# Replacements in a minibinder against a DUF4031 domain-containing protein

The target is a DUF4031 domain-containing protein.

Target sequence: MAIYVDFMQIEFKGYKWCHLLADTLQELHDFAALIEVDARLFHRHASYPHYDVTVQMREIAIEYGAIPADRKKIIECAKKLKVELREQIARSEHC

Starting binder sequence: MNLFKKRFGELEADEMIMFLDFIKNAKEEGITEEEGIEILHKYKGFSKEQKKVLEEEIKKLFSQ

Predicted structure:
């Protein structure tokens, strides 16, 4: 199990925001719940599935074992999550 | 979105897509187009050419 945070810092509403990802959707959601990230910050309809977290929450995530990861690793993980999510949706839409 | 890959390279295009995902989320929370463009202009990570393309994508997003 691995949880990742990136180095993007998008300034919005007085905070800087970055991304939280993981190797699988289950690990991602379990970790987000563990550190009390609001479930509404997960956007299943986004191009790449992830949570948006503040830099403050990023530091908490790192304390709980998340790994700072570069762009290449983040995109690799995001693409895997996209495939997994697409497969989950396909299974649920077909009997 | 695949047009970004042709112009900027795969890694850069994917990063631009993730930025647009942030803007899409913020739009659902009620920001204006002008606020979205301001977020883009404050961001330090993109080239001038990338920002030009992203500004047009933000305008398209808010025209829906």
């Amino acid at each position: 199990m691995a949880i990742y945070v990136d180095f993007m810092q998008i300034e919005f509403k007085g905070y800087k925001w970055c991304h939280l990802l993981a190797d699988t959707l289950q690990e991602l959601h379990d970790f987000a719940a563990l550190i009390e990230v609001d479930a509404r910050l997960f956007h299943r309809h986004a191009s790449y599935p992830h949570y948006d977290v503040t830099v403050q929450m990023r530091e908490i995530a790192i304390e709980y074992g998340a790994i700072p990861a570069d762009r290449k690793k983040i995109i690799e993980c995001a693409k895997k999550l996209k495939v997994e999510l697409r497969e989950q949706i396909a299974r649920s839409e077909h009997c | 979105m695949n047009l970004f890959k042709k112009r900027f390279g795969e890694l850069e295009a994917d990063e631009m897509i993730m930025f647009l995902d942030f803007i899409k989320n913020a739009k659902e929370e009620g920001i204006t187009e002008e606020e979205g463009i301001e977020i883009l202009h404050k961001y330090k990570g993109f080239s001038k050419e990338q920002k030009k393309v992203l500004e047009e994508e933000i305008k398209k997003l808010f025209s829906q």

All structures and binding effects here are computed predictions, so experiments might show something different.

## Design 1: Asn25Thr

The sequence containing Asn25Thr is predicted to bind about as tightly as the reference, meaning the best design so far, here the starting binder. Both side chains hydrogen-bond to target His43 and rest against it from the binder's first helix, so threonine seems to do the same job. Asn25 stays.

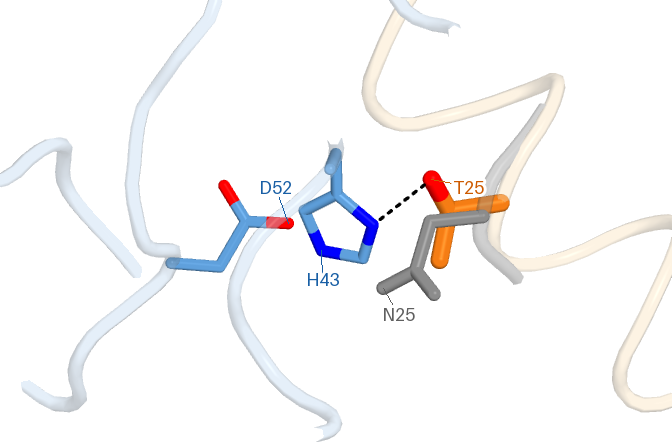
Asn25Thr with target His43 and Asp52, showing the old side chain in gray, the new in orange and target residues in blue. Each close-up shows one of several predicted models, with close polar atoms joined by dashes; a bond that most other predictions lack is treated as absent in the text.

## Design 2: Phe19Leu and Lys42Arg

The Phe19Leu and Lys42Arg mutant looks like an improvement in predicted binding. In the first helix, Leu19 keeps phenylalanine's contact with target Ile10 but gives up target Met8, which binder Met18 now reaches. In the second helix, Arg42 lies against the oppositely charged target Glu11, which lysine only grazes. Either replacement could be responsible, and the gain comes despite lost salt bridges to target Arg71 and Lys79. Both enter the reference.

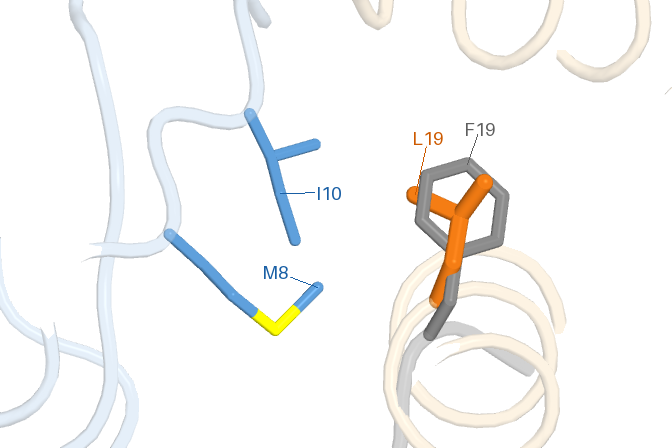
Phe19Leu with target Met8 and Ile10.

## Design 3: Leu19Ile and Arg42Gln

With Leu19Ile and Arg42Gln, predicted affinity falls far below the reference. No reliable bound structure emerges, so the new contacts are unknown. Isoleucine branches closer to the backbone and may fit target Ile10 poorly, while glutamine removes the positive charge beside target Glu11. Neither is kept.

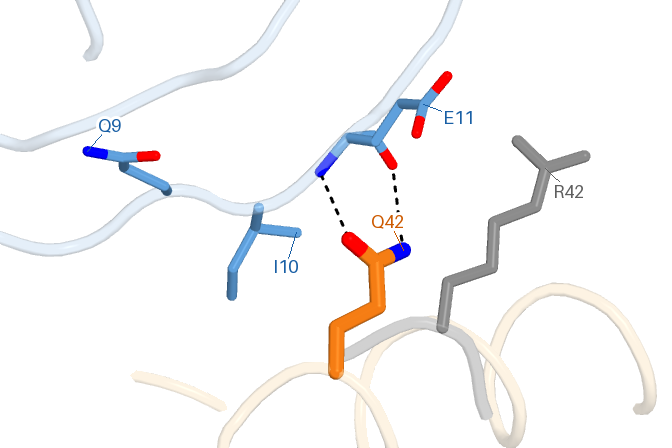
Arg42Gln with target Gln9, Ile10 and Glu11.

## Design 4: Ala26Leu and Arg42Gln

The Ala26Leu and Arg42Gln variant is predicted to perform far worse than the reference and is dropped. Its position on the target is uncertain. Binder Ala26, in the first helix, sits against target Phe12, where leucine may be too bulky. Arg42Gln is suspect because it also appears in the previous design, but neither design isolates it.

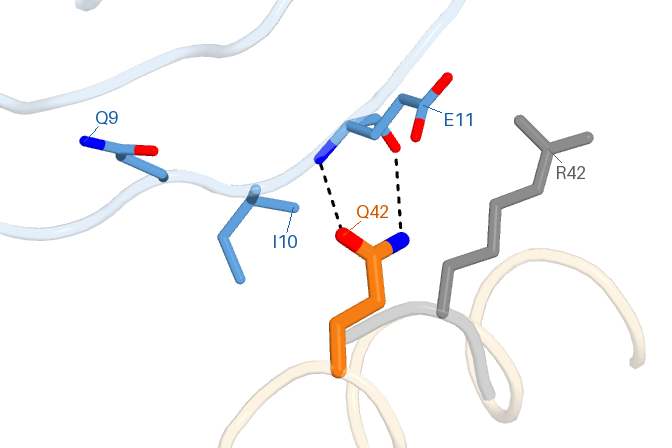
Arg42Gln alongside target Gln9, Ile10 and Glu11.

## Design 5: Phe22Arg

The computed interface with Phe22Arg is likely worse than the reference's. Binder Phe22 reaches from the first helix to target Ile10, Phe12, Trp17 and Asp52, whereas the arginine variant cannot be placed reliably. Although arginine could in principle pair with the aspartate, this mostly hydrophobic patch probably prefers a nonpolar ring. Phe22 stays.

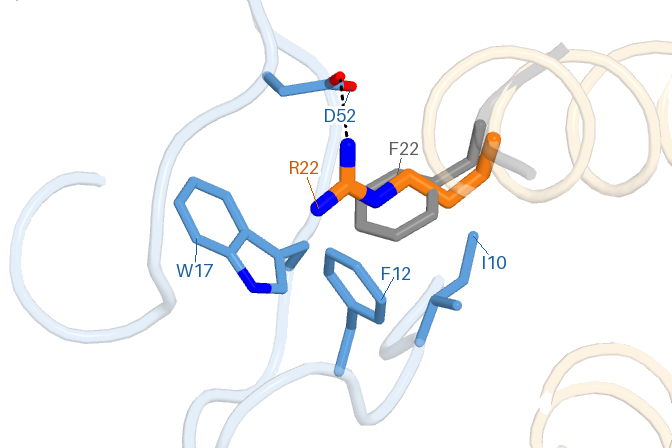
Phe22Arg with target Ile10, Phe12, Trp17 and Asp52.

## Design 6: Ile39Glu

The sequence containing Ile39Glu is predicted to bind far more loosely. Binder Ile39, in the second helix, meets target Phe12, and no dependable arrangement emerges with glutamate. Burying a charge against that ring would be costly and might also disturb the binder's own packing. Ile39 stays.

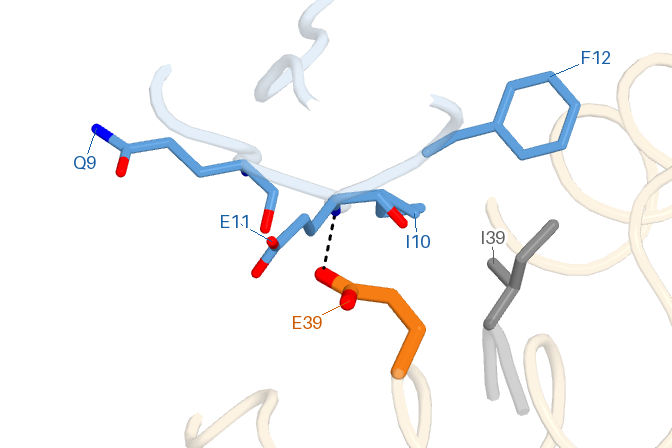
Ile39Glu with target Gln9, Ile10, Glu11 and Phe12.

## Design 7: Tyr43Thr

The Tyr43Thr mutant looks like a step backward in the predictions. Tyr43, in a binder loop, lies across target Met8, Gln9 and Ile10. Threonine is probably too short to cover that stretch, though the modelled complex is too uncertain to show its contacts. The reference is unchanged.

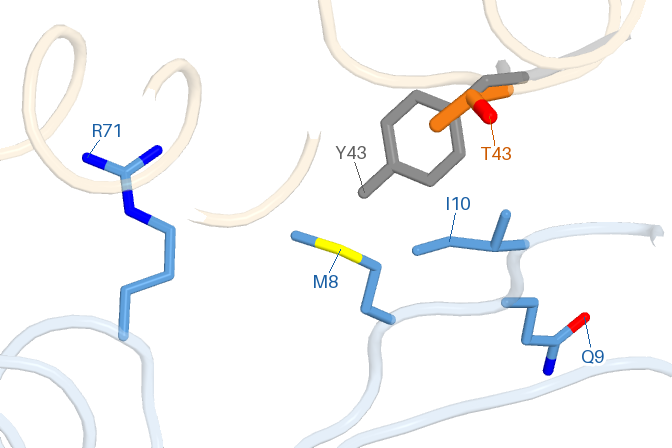
Tyr43Thr with target Met8, Gln9, Ile10 and Arg71.

## Design 8: Glu15Arg

With Glu15Arg, predicted affinity diminishes relative to the reference. Binder Glu15, in the first helix, touches target Met8 and forms a salt bridge with target Arg71. Arginine still touches Arg71 but brings like charges together. That repulsion and the lost Met8 contact may outweigh the salt bridges regained elsewhere. Glu15 stays.

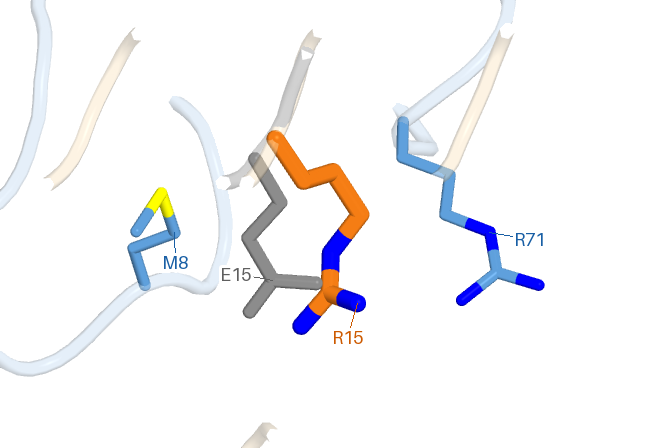
Glu15Arg with target Met8 and Arg71.

## Design 9: Tyr43Leu

The Tyr43Leu variant is predicted to perform worse than the reference. Leucine retains target Met8 and Ile10 but misses Gln9, and binder Glu15 and Met18 both lose touch with target Met8. Taken with the threonine result, this suggests that the site wants tyrosine's reach and broad ring, beyond simple hydrophobicity. Tyr43 stays.

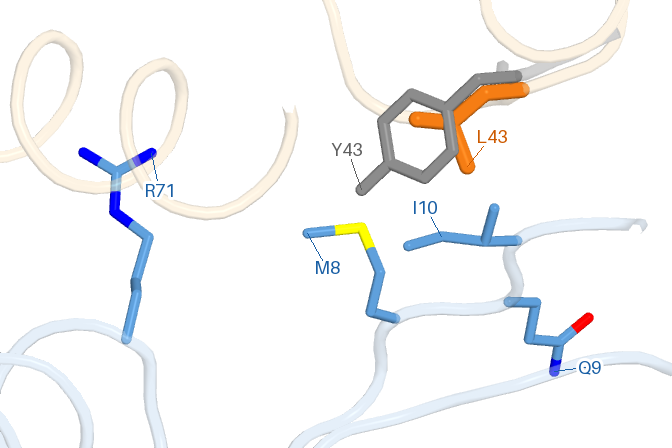
Tyr43Leu with target Met8, Gln9, Ile10 and Arg71.

## Design 10: Phe22Leu and Ala26Lys

The computed interface with Phe22Leu and Ala26Lys is likely far worse than the reference's. Both original residues touch target Phe12, and the variant has no trustworthy placement. Shrinking the side chain at 22 could leave a gap, while lysine at 26 could crowd a nonpolar surface with charge. Their effects cannot be separated, and both are dropped.

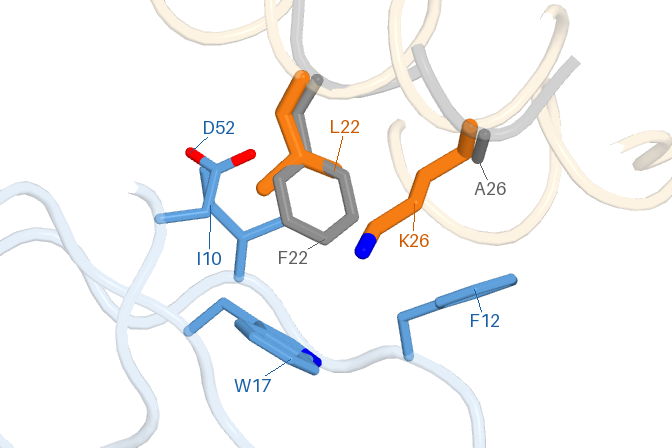
Phe22Leu and Ala26Lys with target Ile10, Phe12, Trp17 and Asp52.

## Design 11: Asp14Ser

The sequence containing Asp14Ser is predicted to bind more tightly and becomes the reference. In the first helix, aspartate hydrogen-bonds to target Tyr48 and touches target Ile75; serine keeps only the Ile75 contact. Meanwhile, binder Glu10 also reaches Ile75, and binder Glu12 regains its salt bridge with target Arg71. A small neutral residue may be easier to bury beside isoleucine, enough to offset a lost hydrogen bond.

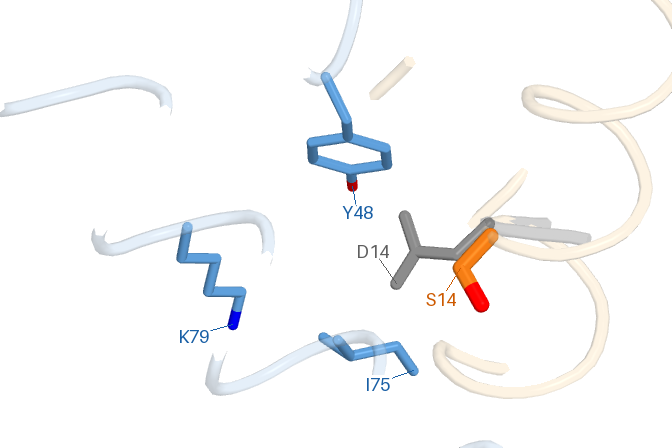
Asp14Ser with target Tyr48, Ile75 and Lys79.

## Design 12: Glu29Gln

The Glu29Gln mutant looks like a wash in predicted binding. Glu29, late in the binder's first helix, has no lasting contact with the target, and glutamine only brushes target Phe12. The position seems too peripheral for this change to matter, and Glu29 stays.

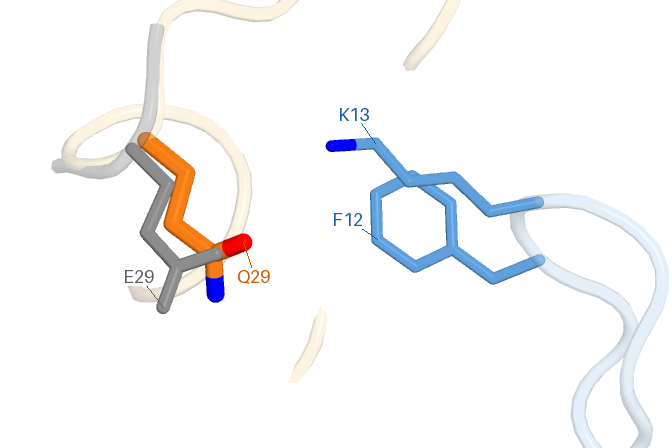
Glu29Gln with target Phe12 and Lys13.

## Design 13: Glu15Ser and Leu19Phe

With Glu15Ser and Leu19Phe, predicted affinity drops below the reference. Serine loses the salt bridge to target Arg71 and scarcely reaches target Met8. Restored binder Phe19 touches Met8 again, while binder Met18 loses that contact. Either replacement could account for the decline, and neither is kept.

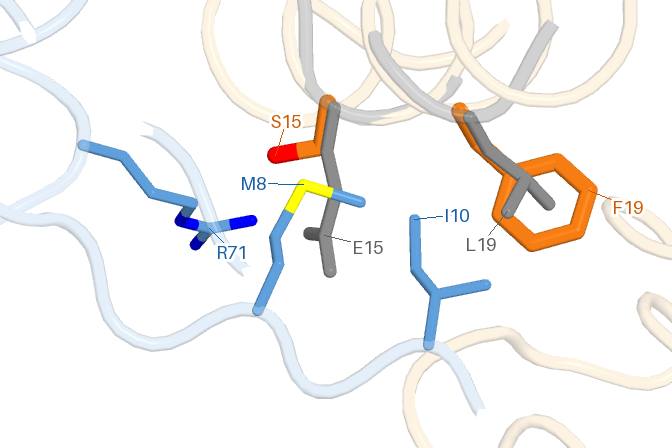
Glu15Ser and Leu19Phe with target Met8, Ile10 and Arg71.

## Design 14: Leu11Trp

The Leu11Trp variant is predicted to perform worse than the reference and is set aside. Early in the first helix, both side chains touch target Arg71, Lys72 and Ile75, so their own contacts do not explain the result. Binder Glu10 does lose target Ile75, perhaps because the larger ring shifts the local fit.

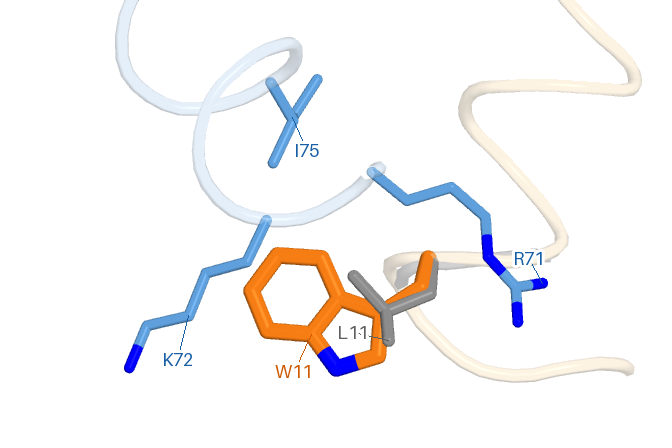
Leu11Trp with target Arg71, Lys72 and Ile75.

## Design 15: Glu34Lys

The computed interface with Glu34Lys is likely on par with the reference's. Neither residue makes steady contact with the target from this second-helix position. A salt bridge between binder Arg42 and target Glu11 disappears without evident cost. Glu34 stays.

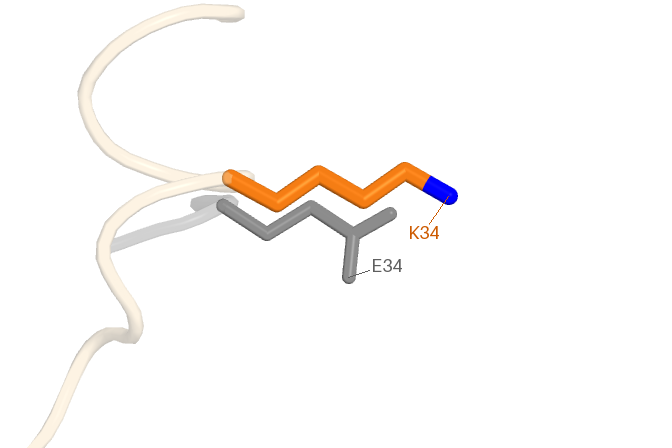
Glu34Lys, with no target residue near enough to draw.

## Design 16: Glu15Ile and Ile17Leu

The sequence containing Glu15Ile and Ile17Leu is predicted to bind more loosely. Binder Ile15 touches target Met8, Arg71 and Ile75 but cannot form glutamate's salt bridge. Along the same helix, Leu17 rests on target Ser47, which isoleucine only skims. Losing glutamate would fit the earlier declines at position 15, but Leu17 may contribute too. Neither is kept.

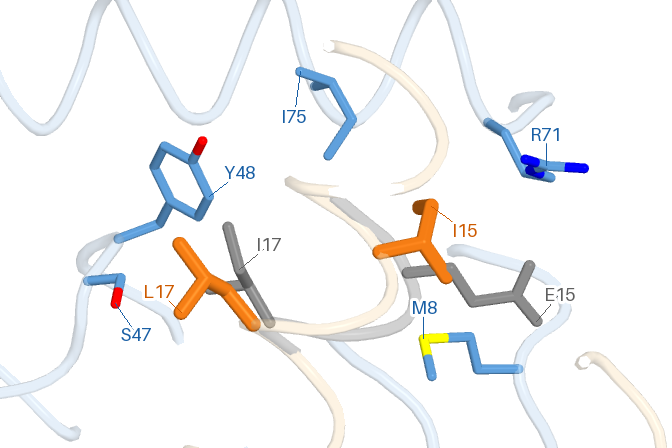
Glu15Ile and Ile17Leu with target Met8, Ser47, Tyr48, Arg71 and Ile75.

## Design 17: Leu11Lys

The Leu11Lys mutant looks like an improvement in predicted binding and becomes the reference. Of leucine's contacts with target Arg71, Lys72 and Ile75, lysine keeps only Arg71. Binder Ser14 gains a hydrogen bond to that arginine, while binder Glu12 and Glu15 lose their salt bridges to it. A flexible chain may allow a rearrangement that leucine and tryptophan do not, but the contacts do not clearly explain the gain.

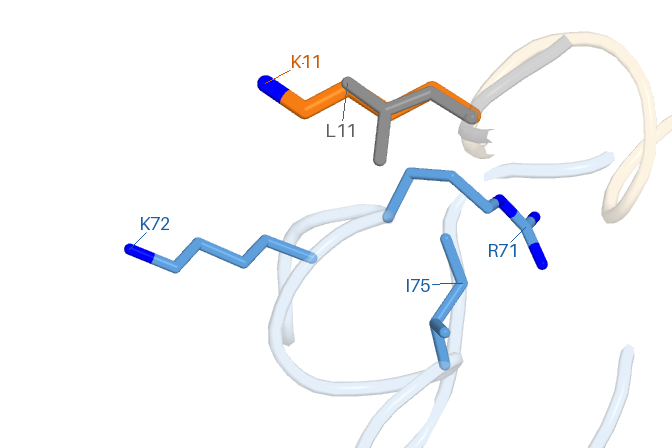
Leu11Lys with target Arg71, Lys72 and Ile75.

## What this target wants from a binder

Design 17 is the best overall. It carries Leu11Lys, Asp14Ser, Phe19Leu and Lys42Arg, has a confidently modelled interface, and is predicted to bind far better than the starting binder.

Final binder sequence: MNLFKKRFGEKEASEMIMLLDFIKNAKEEGITEEEGIEILHRYKGFSKEQKKVLEEEIKKLFSQ

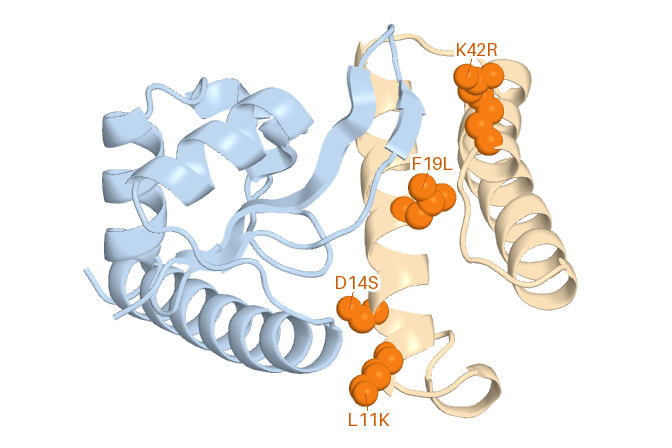
The final complex, with the target pale blue, the binder pale orange and side chains that differ from the start as orange spheres.

The predictions favor hydrophobic cover over target Met8, Ile10, Phe12 and Trp17. The binder supplies it with aromatic residues at 22 and 43, isoleucine at 39 and probably a small residue at 26. Binder Met18 and Ile31 also touch this surface, and binder Asp21 hydrogen-bonds to target Ser47, though these positions are untested. Binder Leu19 and Arg42 are favored as a pair.

Near target Arg71 and Ile75, the predictions favor lysine at binder position 11, small neutral serine at 14 and glutamate at 15, although the final design does without that glutamate's salt bridge. Position 25 accepts asparagine or threonine as a partner for target His43, and positions 29 and 34 tolerate the charge changes tried.

The predictions argue against arginine at 22, a negative charge at 39, a positive charge at 15, smaller side chains at 43 and a bulky ring at 11.